Mutating a nanobody against archaeal SRP19

The target is the signal recognition particle 19 kDa protein (SRP19) from Archaea.

Target sequence: MSDKRVVIWPTYLDKRASRKEGRRVPRRLSVKSPKLDEIRKALEKLGFEPEIESDKAYPRRWWEGGGRITVQNVNSKGELLRAVAMKIKEMRSQ

Starting nanobody, numbered sequentially rather than by an antibody scheme: QVQLVESGGGVVQPGRSLRLSCAASGSISNIEVMGWYRQAPGKQRELVASILVDFGVTNYADSVKGRFTISRDNSKNTMYLQMNSLKPEDTAVYYCYAREGTSASSGSGEPAIYWGQGTQVTVSS

Backbone model:
């Protein structure tokens, strides 16, 4: 069966990023300057087992580095990204 | 304050199918994640499948991907696990599981976690 590996870059969730710069979540649902560790914690709180790849860089923003996260066996990347963004907002309001 | 009741377990031959059900009742509006864990004799409890209630995102253990399907019927507050192509290594007690969202824990506490009592699935020739 195909491996549904989902790659999550922080820029996907970043309110400061345009879609051209890599944002994949509507700006109203996005968060400002999401941290890799926040994404990891959000995924863990949602019941996933994320893997951190800290030596990777987003192609269009490679000079910023910052790593990425992968999650296996997920049926919808778009819904997952929205869930993670909203969970980070919830975590920050604690 | 949340009750989870599993059903559908049994004894089956390898290659056959079973469908587990988990009926949820009580204060279920704050449940964020539901899923199934299993525990085989002498082993630790392991995740089988989960679903994000509001988003429909599913997650499966590698050992069951392609064979098991998790789903929910919102009208009945019931979650299902369709288990196809069962193997002897799937033999375990299967537990329904639910976790509340962070907001339900009074803002800063750990989210409440609920477990069912378990249903036995035995796959043997």

All structures and binding effects described here come from computational prediction, not from measurement.

1. Is binding tighter or looser after F55I? Looser, by prediction. In CDR2 of the starting nanobody, Phe55 rests against Arg82, Ala83 and Met86 on a target helix. With isoleucine, the complex cannot be modelled reliably. Both side chains are hydrophobic, so this patch probably prefers a broad, flat ring to a smaller, branched group.

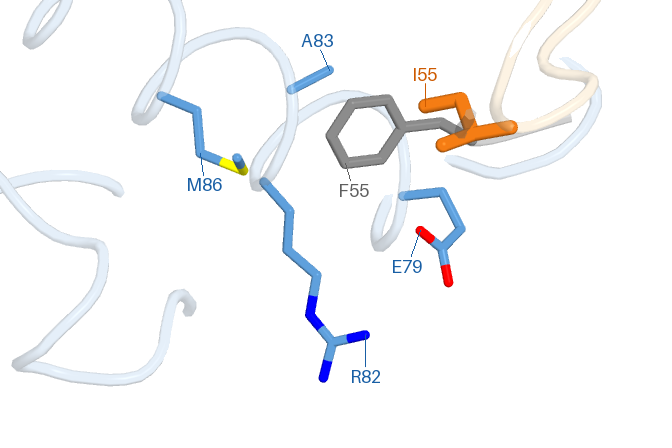
F55I near target Glu79, Arg82, Ala83 and Met86, with the old side chain gray, the new one orange and target residues blue. Each close-up shows one of several predicted models, with close polar atoms joined by dashes; the discussion ignores those that don't recur across predictions.

2. Would swapping the parent sequence for the L52H and S103Q candidate improve our hit? No, a large predicted setback. Leu52 in CDR2 lies against target Leu46 and Phe48, while Ser103 in CDR3 has no lasting partner. The candidate finds no convincing binding position. A polar histidine on that greasy surface is the likelier cause, though the mutations are not tested separately.

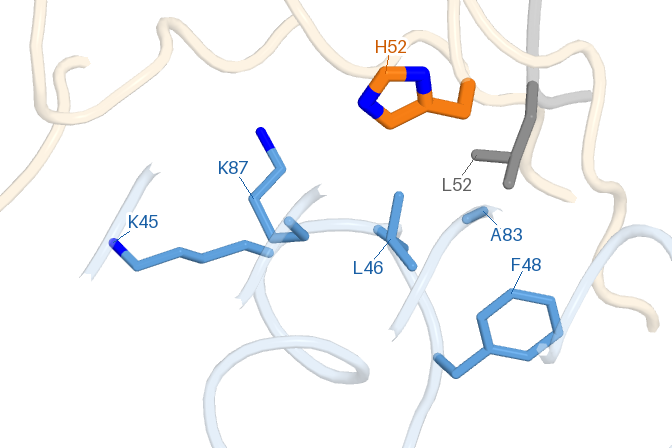
L52H beside target Lys45, Leu46, Phe48, Ala83 and Lys87.

3. Are E32L and T58A tolerated without loss of affinity? No, predicted affinity falls sharply, and the docking becomes uncertain. Glu32 in CDR1 touches target Leu46 and forms a salt bridge with Lys87, despite the like charge of target Glu90 nearby. Thr58 in CDR2 leans on target Asn75 and hydrogen-bonds to it through the binder backbone. Leucine cannot make the salt bridge and alanine offers less surface, so either may contribute.

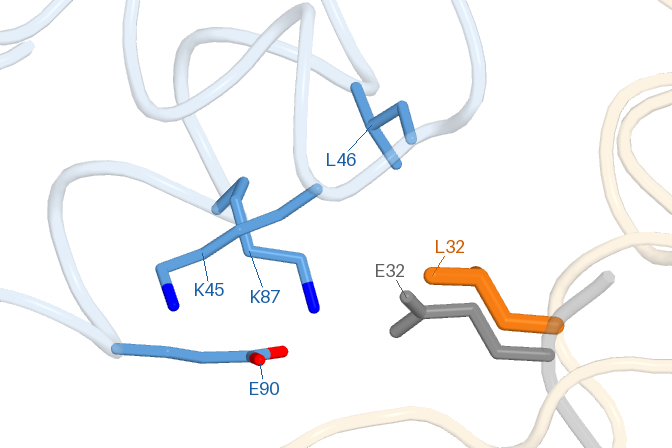
E32L among target Lys45, Leu46, Lys87 and Glu90.

4. Does the nanobody bind better with R99D? No, predicted binding is about the same. Arg99 in CDR3 hydrogen-bonds to the backbone of target Lys45, whereas aspartate holds no consistent contact. Binder Val57 picks up target Val74, but Glu32 leaves target Leu46, and framework residues Tyr60 and Asp62 lose their hydrogen bonds to target Asn73. Removing a positive charge near a lysine may offset these losses.

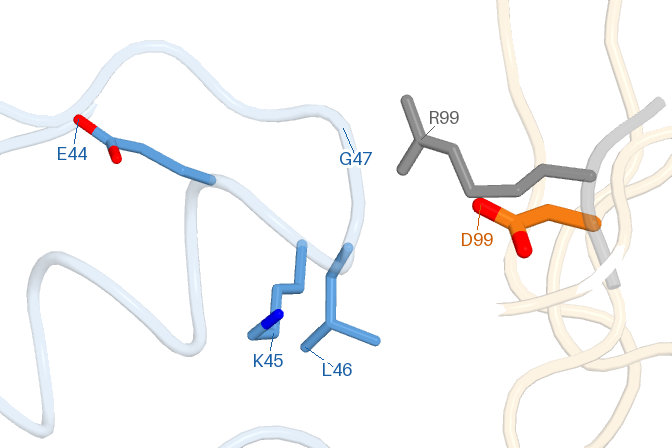
R99D next to target Glu44, Lys45, Leu46 and Gly47.

5. Is the R99Q candidate an upgrade or a downgrade? A predicted upgrade, and it becomes the parent sequence. Glutamine keeps the hydrogen bond to the target's Lys45 backbone. Binder Val57 again gains target Val74, while Glu32, Thr58 and Asp62 lose contacts with target Leu46, Asn75 and Asn73, respectively. Read alongside the aspartate result, this suggests that the site suits a hydrogen-bond donor without a positive charge.

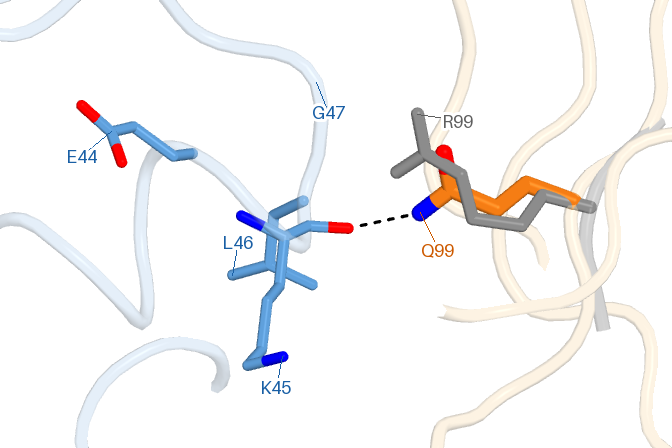
R99Q alongside target Glu44, Lys45, Leu46 and Gly47.

6. Tighter or looser binding after G56V, N59D, Q99I and P111F? Much looser in the prediction, with no dependable model of the complex. In CDR2, the Gly56 backbone hydrogen-bonds to target Asn75, and Asn59 sits against target Phe48. Valine could strain that backbone, aspartate brings charge to an aromatic surface, and isoleucine lacks the donor group of Gln99. Pro111 in CDR3 has no regular partner. The blame cannot be divided among the four.

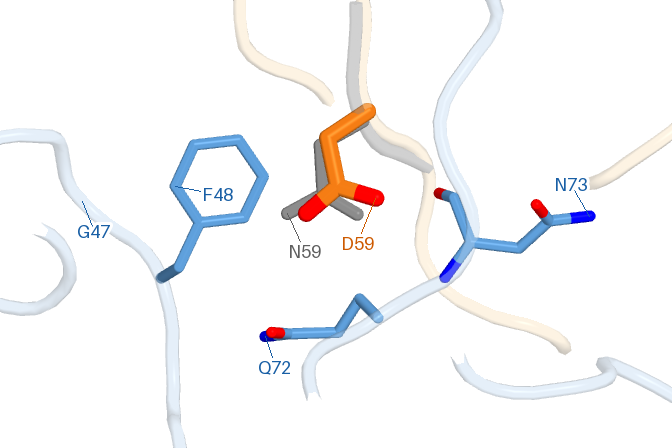
N59D, laid onto the parent's pose, near target Gly47, Phe48, Gln72 and Asn73.

7. Would trading the parent sequence for the E32D candidate improve our hit? No, it is computed to be a lateral change. Aspartate preserves both the salt bridge to target Lys87 and the uneasy closeness to target Glu90, and binder Thr58 adds a hydrogen bond to target Asn75. Either acidic side chain seems long enough, and the parent keeps Glu32.

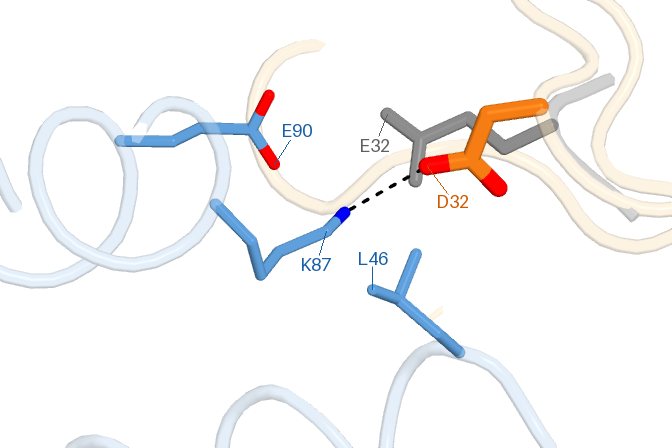
E32D with target Leu46, Lys87 and Glu90.

8. Are N59Y and S103T tolerated without loss of affinity? Yes, with predicted affinity essentially unchanged. Tyrosine retains the contact with target Phe48, reaches Gln72 and hydrogen-bonds to the target's Gly47 backbone. Thr103, like the serine before it, only grazes target Glu90 and Gln94. There appears to be room for a ring at binder position 59, but the extra contacts bring no net benefit and the parent stays.

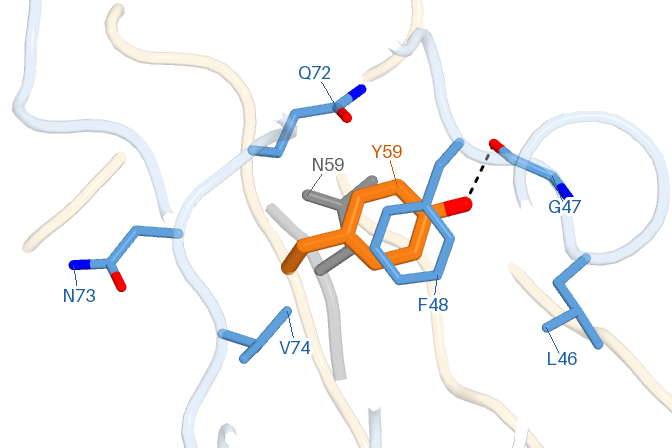
N59Y beside target Leu46, Gly47, Phe48, Gln72, Asn73 and Val74.

9. Does the nanobody bind better with V33I and S103K? Yes, far better by prediction, and both mutations pass into the parent sequence. Ile33 in CDR1 meets target Leu46 as valine does, perhaps more snugly with its extra carbon. Lys103 gives up the faint contacts of serine, while neighboring Thr102 gains a hydrogen bond to target Gln94. These modest shifts do not fully explain so large a gain, and neither mutation can claim it alone.

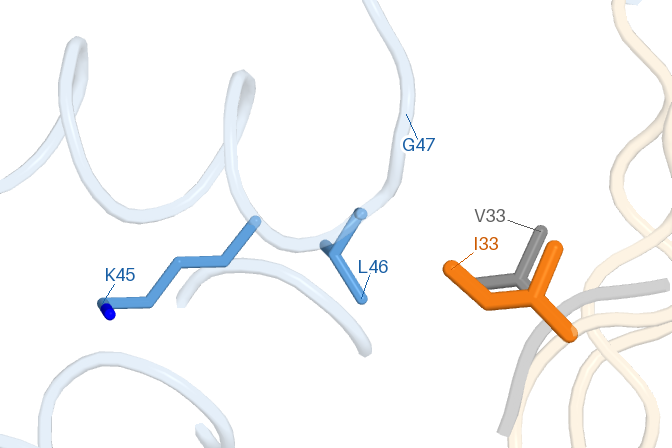
V33I next to target Lys45, Leu46 and Gly47.

10. Is the candidate with L52K, F55L, V57T and N59M an upgrade or a downgrade? A steep predicted downgrade, leaving its placement on the target unresolved. Lysine puts a charge where Leu52 meets target Leu46, and leucine removes the Phe55 ring. Threonine adds a hydroxyl where Val57 nestles against target Val74, Glu79 and Leu80. Methionine lacks the amide of Asn59, which in this parent hydrogen-bonds to the target's Gly47 backbone. Together they probably disrupt the CDR2 binding surface.

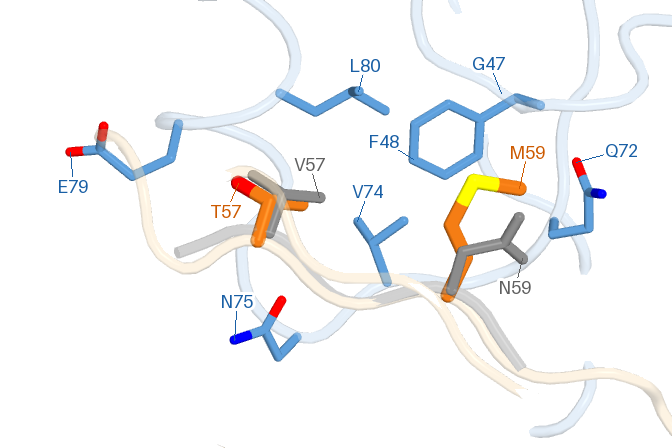
V57T and N59M, laid onto the parent's pose, with target Gly47, Phe48, Gln72, Val74, Asn75, Glu79 and Leu80.

11. Tighter or looser binding after I113V? Neither, really, according to the model, so the parent stands. Neither side chain at this CDR3 position engages the target consistently, which may be why the trim matters little. Elsewhere, framework Lys65 gains a salt bridge with target Asp3, but binder Asp62 also approaches that negative charge.

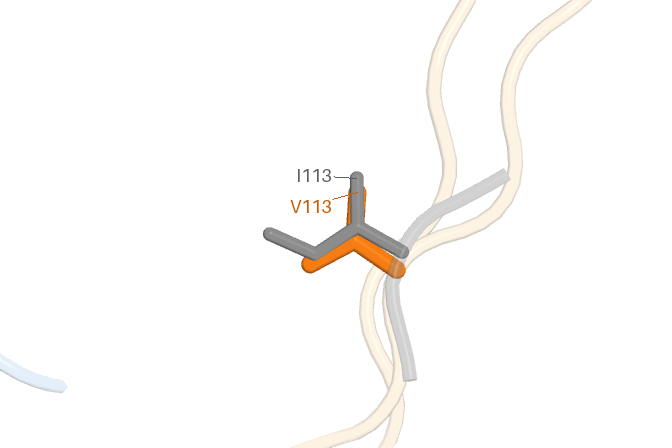
I113V, with no target residue close enough to be drawn.

12. Would replacing the parent sequence with the N59Y and T102V candidate improve our hit? No, a setback is predicted. Tyr59 reproduces the contacts of asparagine with target Gly47 and Phe48, and binder Thr58 gains a backbone-to-backbone hydrogen bond with target Asn75. Valine, however, loses the Thr102 hydrogen bond to target Gln94 and merely brushes target Lys45. Since tyrosine appears harmless in candidate 8, suspicion falls on the missing hydroxyl, without proof.

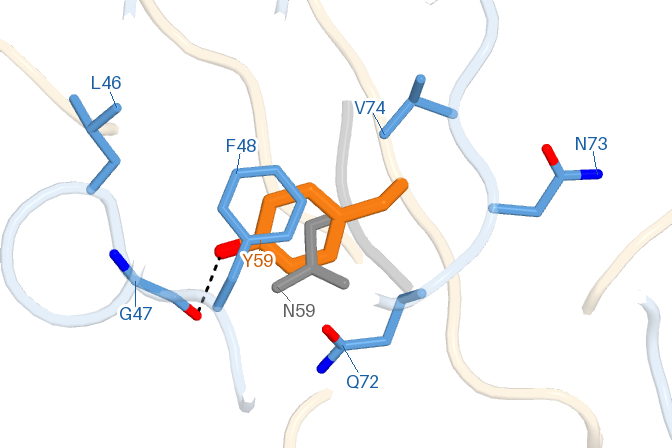
N59Y among target Leu46, Gly47, Phe48, Gln72, Asn73 and Val74.

13. Are I28T, G101R, T102E and G107R tolerated without loss of affinity? Yes, and predicted affinity even improves, so all four join the parent sequence. In CDR3, Arg101 forms a salt bridge with target Glu90, where glycine has no stable contact. Glu102 exchanges the hydrogen bond to target Gln94 for a salt bridge with target Lys45. Binder positions 28 in CDR1 and 107 in CDR3 have no steady partner before or after. The complementary charges plausibly explain the gain, although no mutation is isolated.

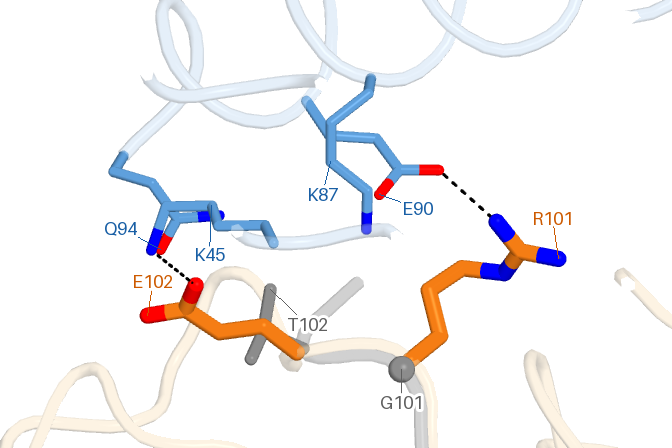
G101R and T102E near target Lys45, Lys87, Glu90 and Gln94.

14. Does the nanobody bind better with Q99E, R101G, E102V and R107P? No, it is predicted to bind much worse, and no trustworthy arrangement emerges. Glycine and valine remove the side chains that pair with target Glu90 and Lys45. Glutamate cannot ordinarily donate the hydrogen bond that Gln99 offers the target backbone, and proline may constrain the loop. The result fits a role for these polar CDR3 contacts without ranking them.

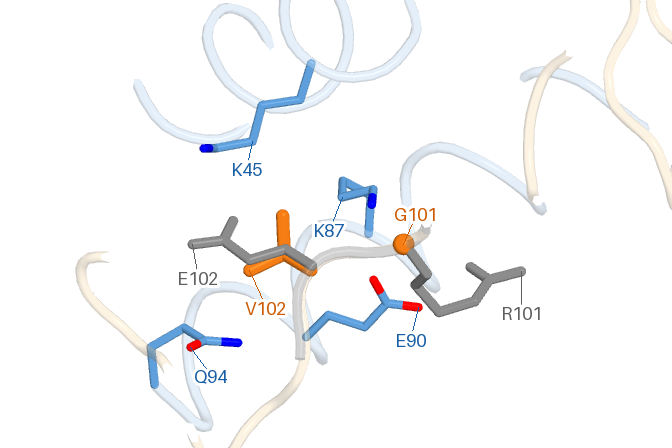
R101G and E102V, laid onto the parent's pose, near target Lys45, Lys87, Glu90 and Gln94.

15. Is the G109D candidate an upgrade or a downgrade? Neither; it is a predicted sideways move and is not kept. Gly109 in CDR3 only skims target Lys45, and aspartate establishes no lasting contact. An acid placed loosely near a lysine apparently does not guarantee a salt bridge.

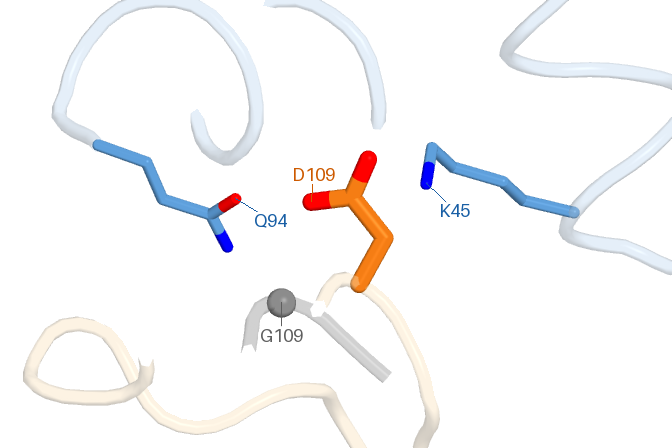
G109D with target Lys45 and Gln94.

16. Tighter or looser binding after I33Y, L52Q, V57L and R101L? Far looser is the expectation, and the binding mode is left in doubt. Ile33 and Leu52 both press on target Leu46, and their replacements are bulkier and more polar, respectively. Leucine may crowd the space that Val57 fills by target Val74, Glu79 and Leu80, while Leu101 cannot pair with target Glu90. Any of these could contribute.

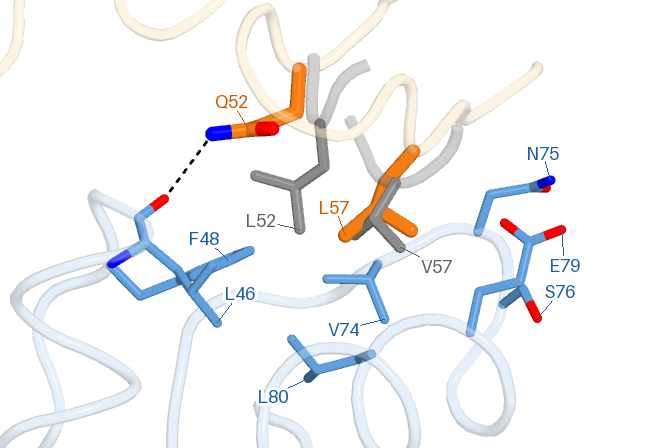
L52Q and V57L near target Leu46, Phe48, Val74, Asn75, Ser76, Glu79 and Leu80.

17. Would swapping the parent sequence for the L52W and F55Y candidate improve our hit? No, a major predicted setback, with no credible bound structure. Tryptophan is much larger than the leucine touching target Leu46, and tyrosine adds a hydroxyl to the ring lying on target Arg82, Ala83 and Met86. Crowding or a buried polar group could be responsible, but the pair cannot be separated.

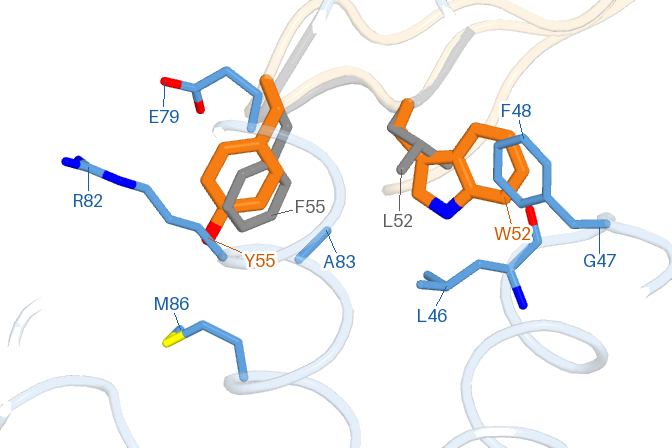
L52W and F55Y, laid onto the parent's pose, with target Leu46, Gly47, Phe48, Glu79, Arg82, Ala83 and Met86.

The best design overall is candidate 13, which carries I28T, V33I, R99Q, G101R, T102E, S103K and G107R. It is predicted to bind far better than the starting nanobody, with a confidently modelled interface.

Final sequence: QVQLVESGGGVVQPGRSLRLSCAASGSTSNIEIMGWYRQAPGKQRELVASILVDFGVTNYADSVKGRFTISRDNSKNTMYLQMNSLKPEDTAVYYCYAQEREKASSRSGEPAIYWGQGTQVTVSS

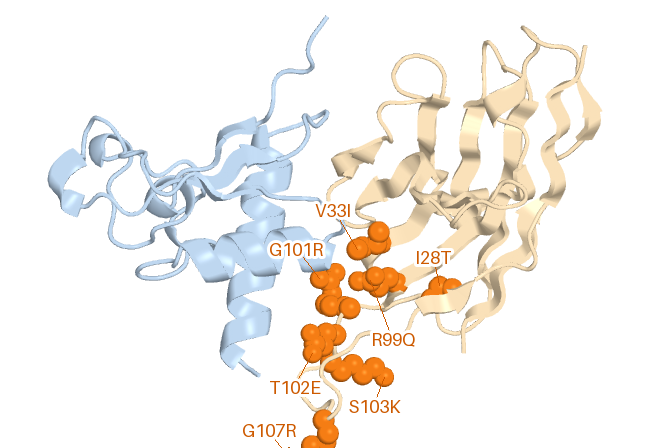
The whole final complex, with the target pale blue, the binder pale orange and side chains that differ from the start as orange spheres.

For this target, the predictions favor a closely fitted hydrophobic center: binder Ile33 and Leu52 on target Leu46, Phe55 on target Arg82, Ala83 and Met86, and Val57 by target Val74, Glu79 and Leu80. Binder Gly56 and Thr58 hydrogen-bond to target Asn75, and either asparagine or tyrosine at position 59 covers target Phe48. Around this center, the models favor a neutral donor at binder position 99 for the target's Lys45 backbone, an acid at 32 for target Lys87, arginine at 101 for target Glu90 and glutamate at 102 for target Lys45.

The predictions argue against resizing the central side chains at binder positions 52, 55 and 57, making them polar, or stripping out the salt bridges, though among these changes only F55I is tested alone. The single mutations at peripheral positions 109 and 113 offer no predicted gain.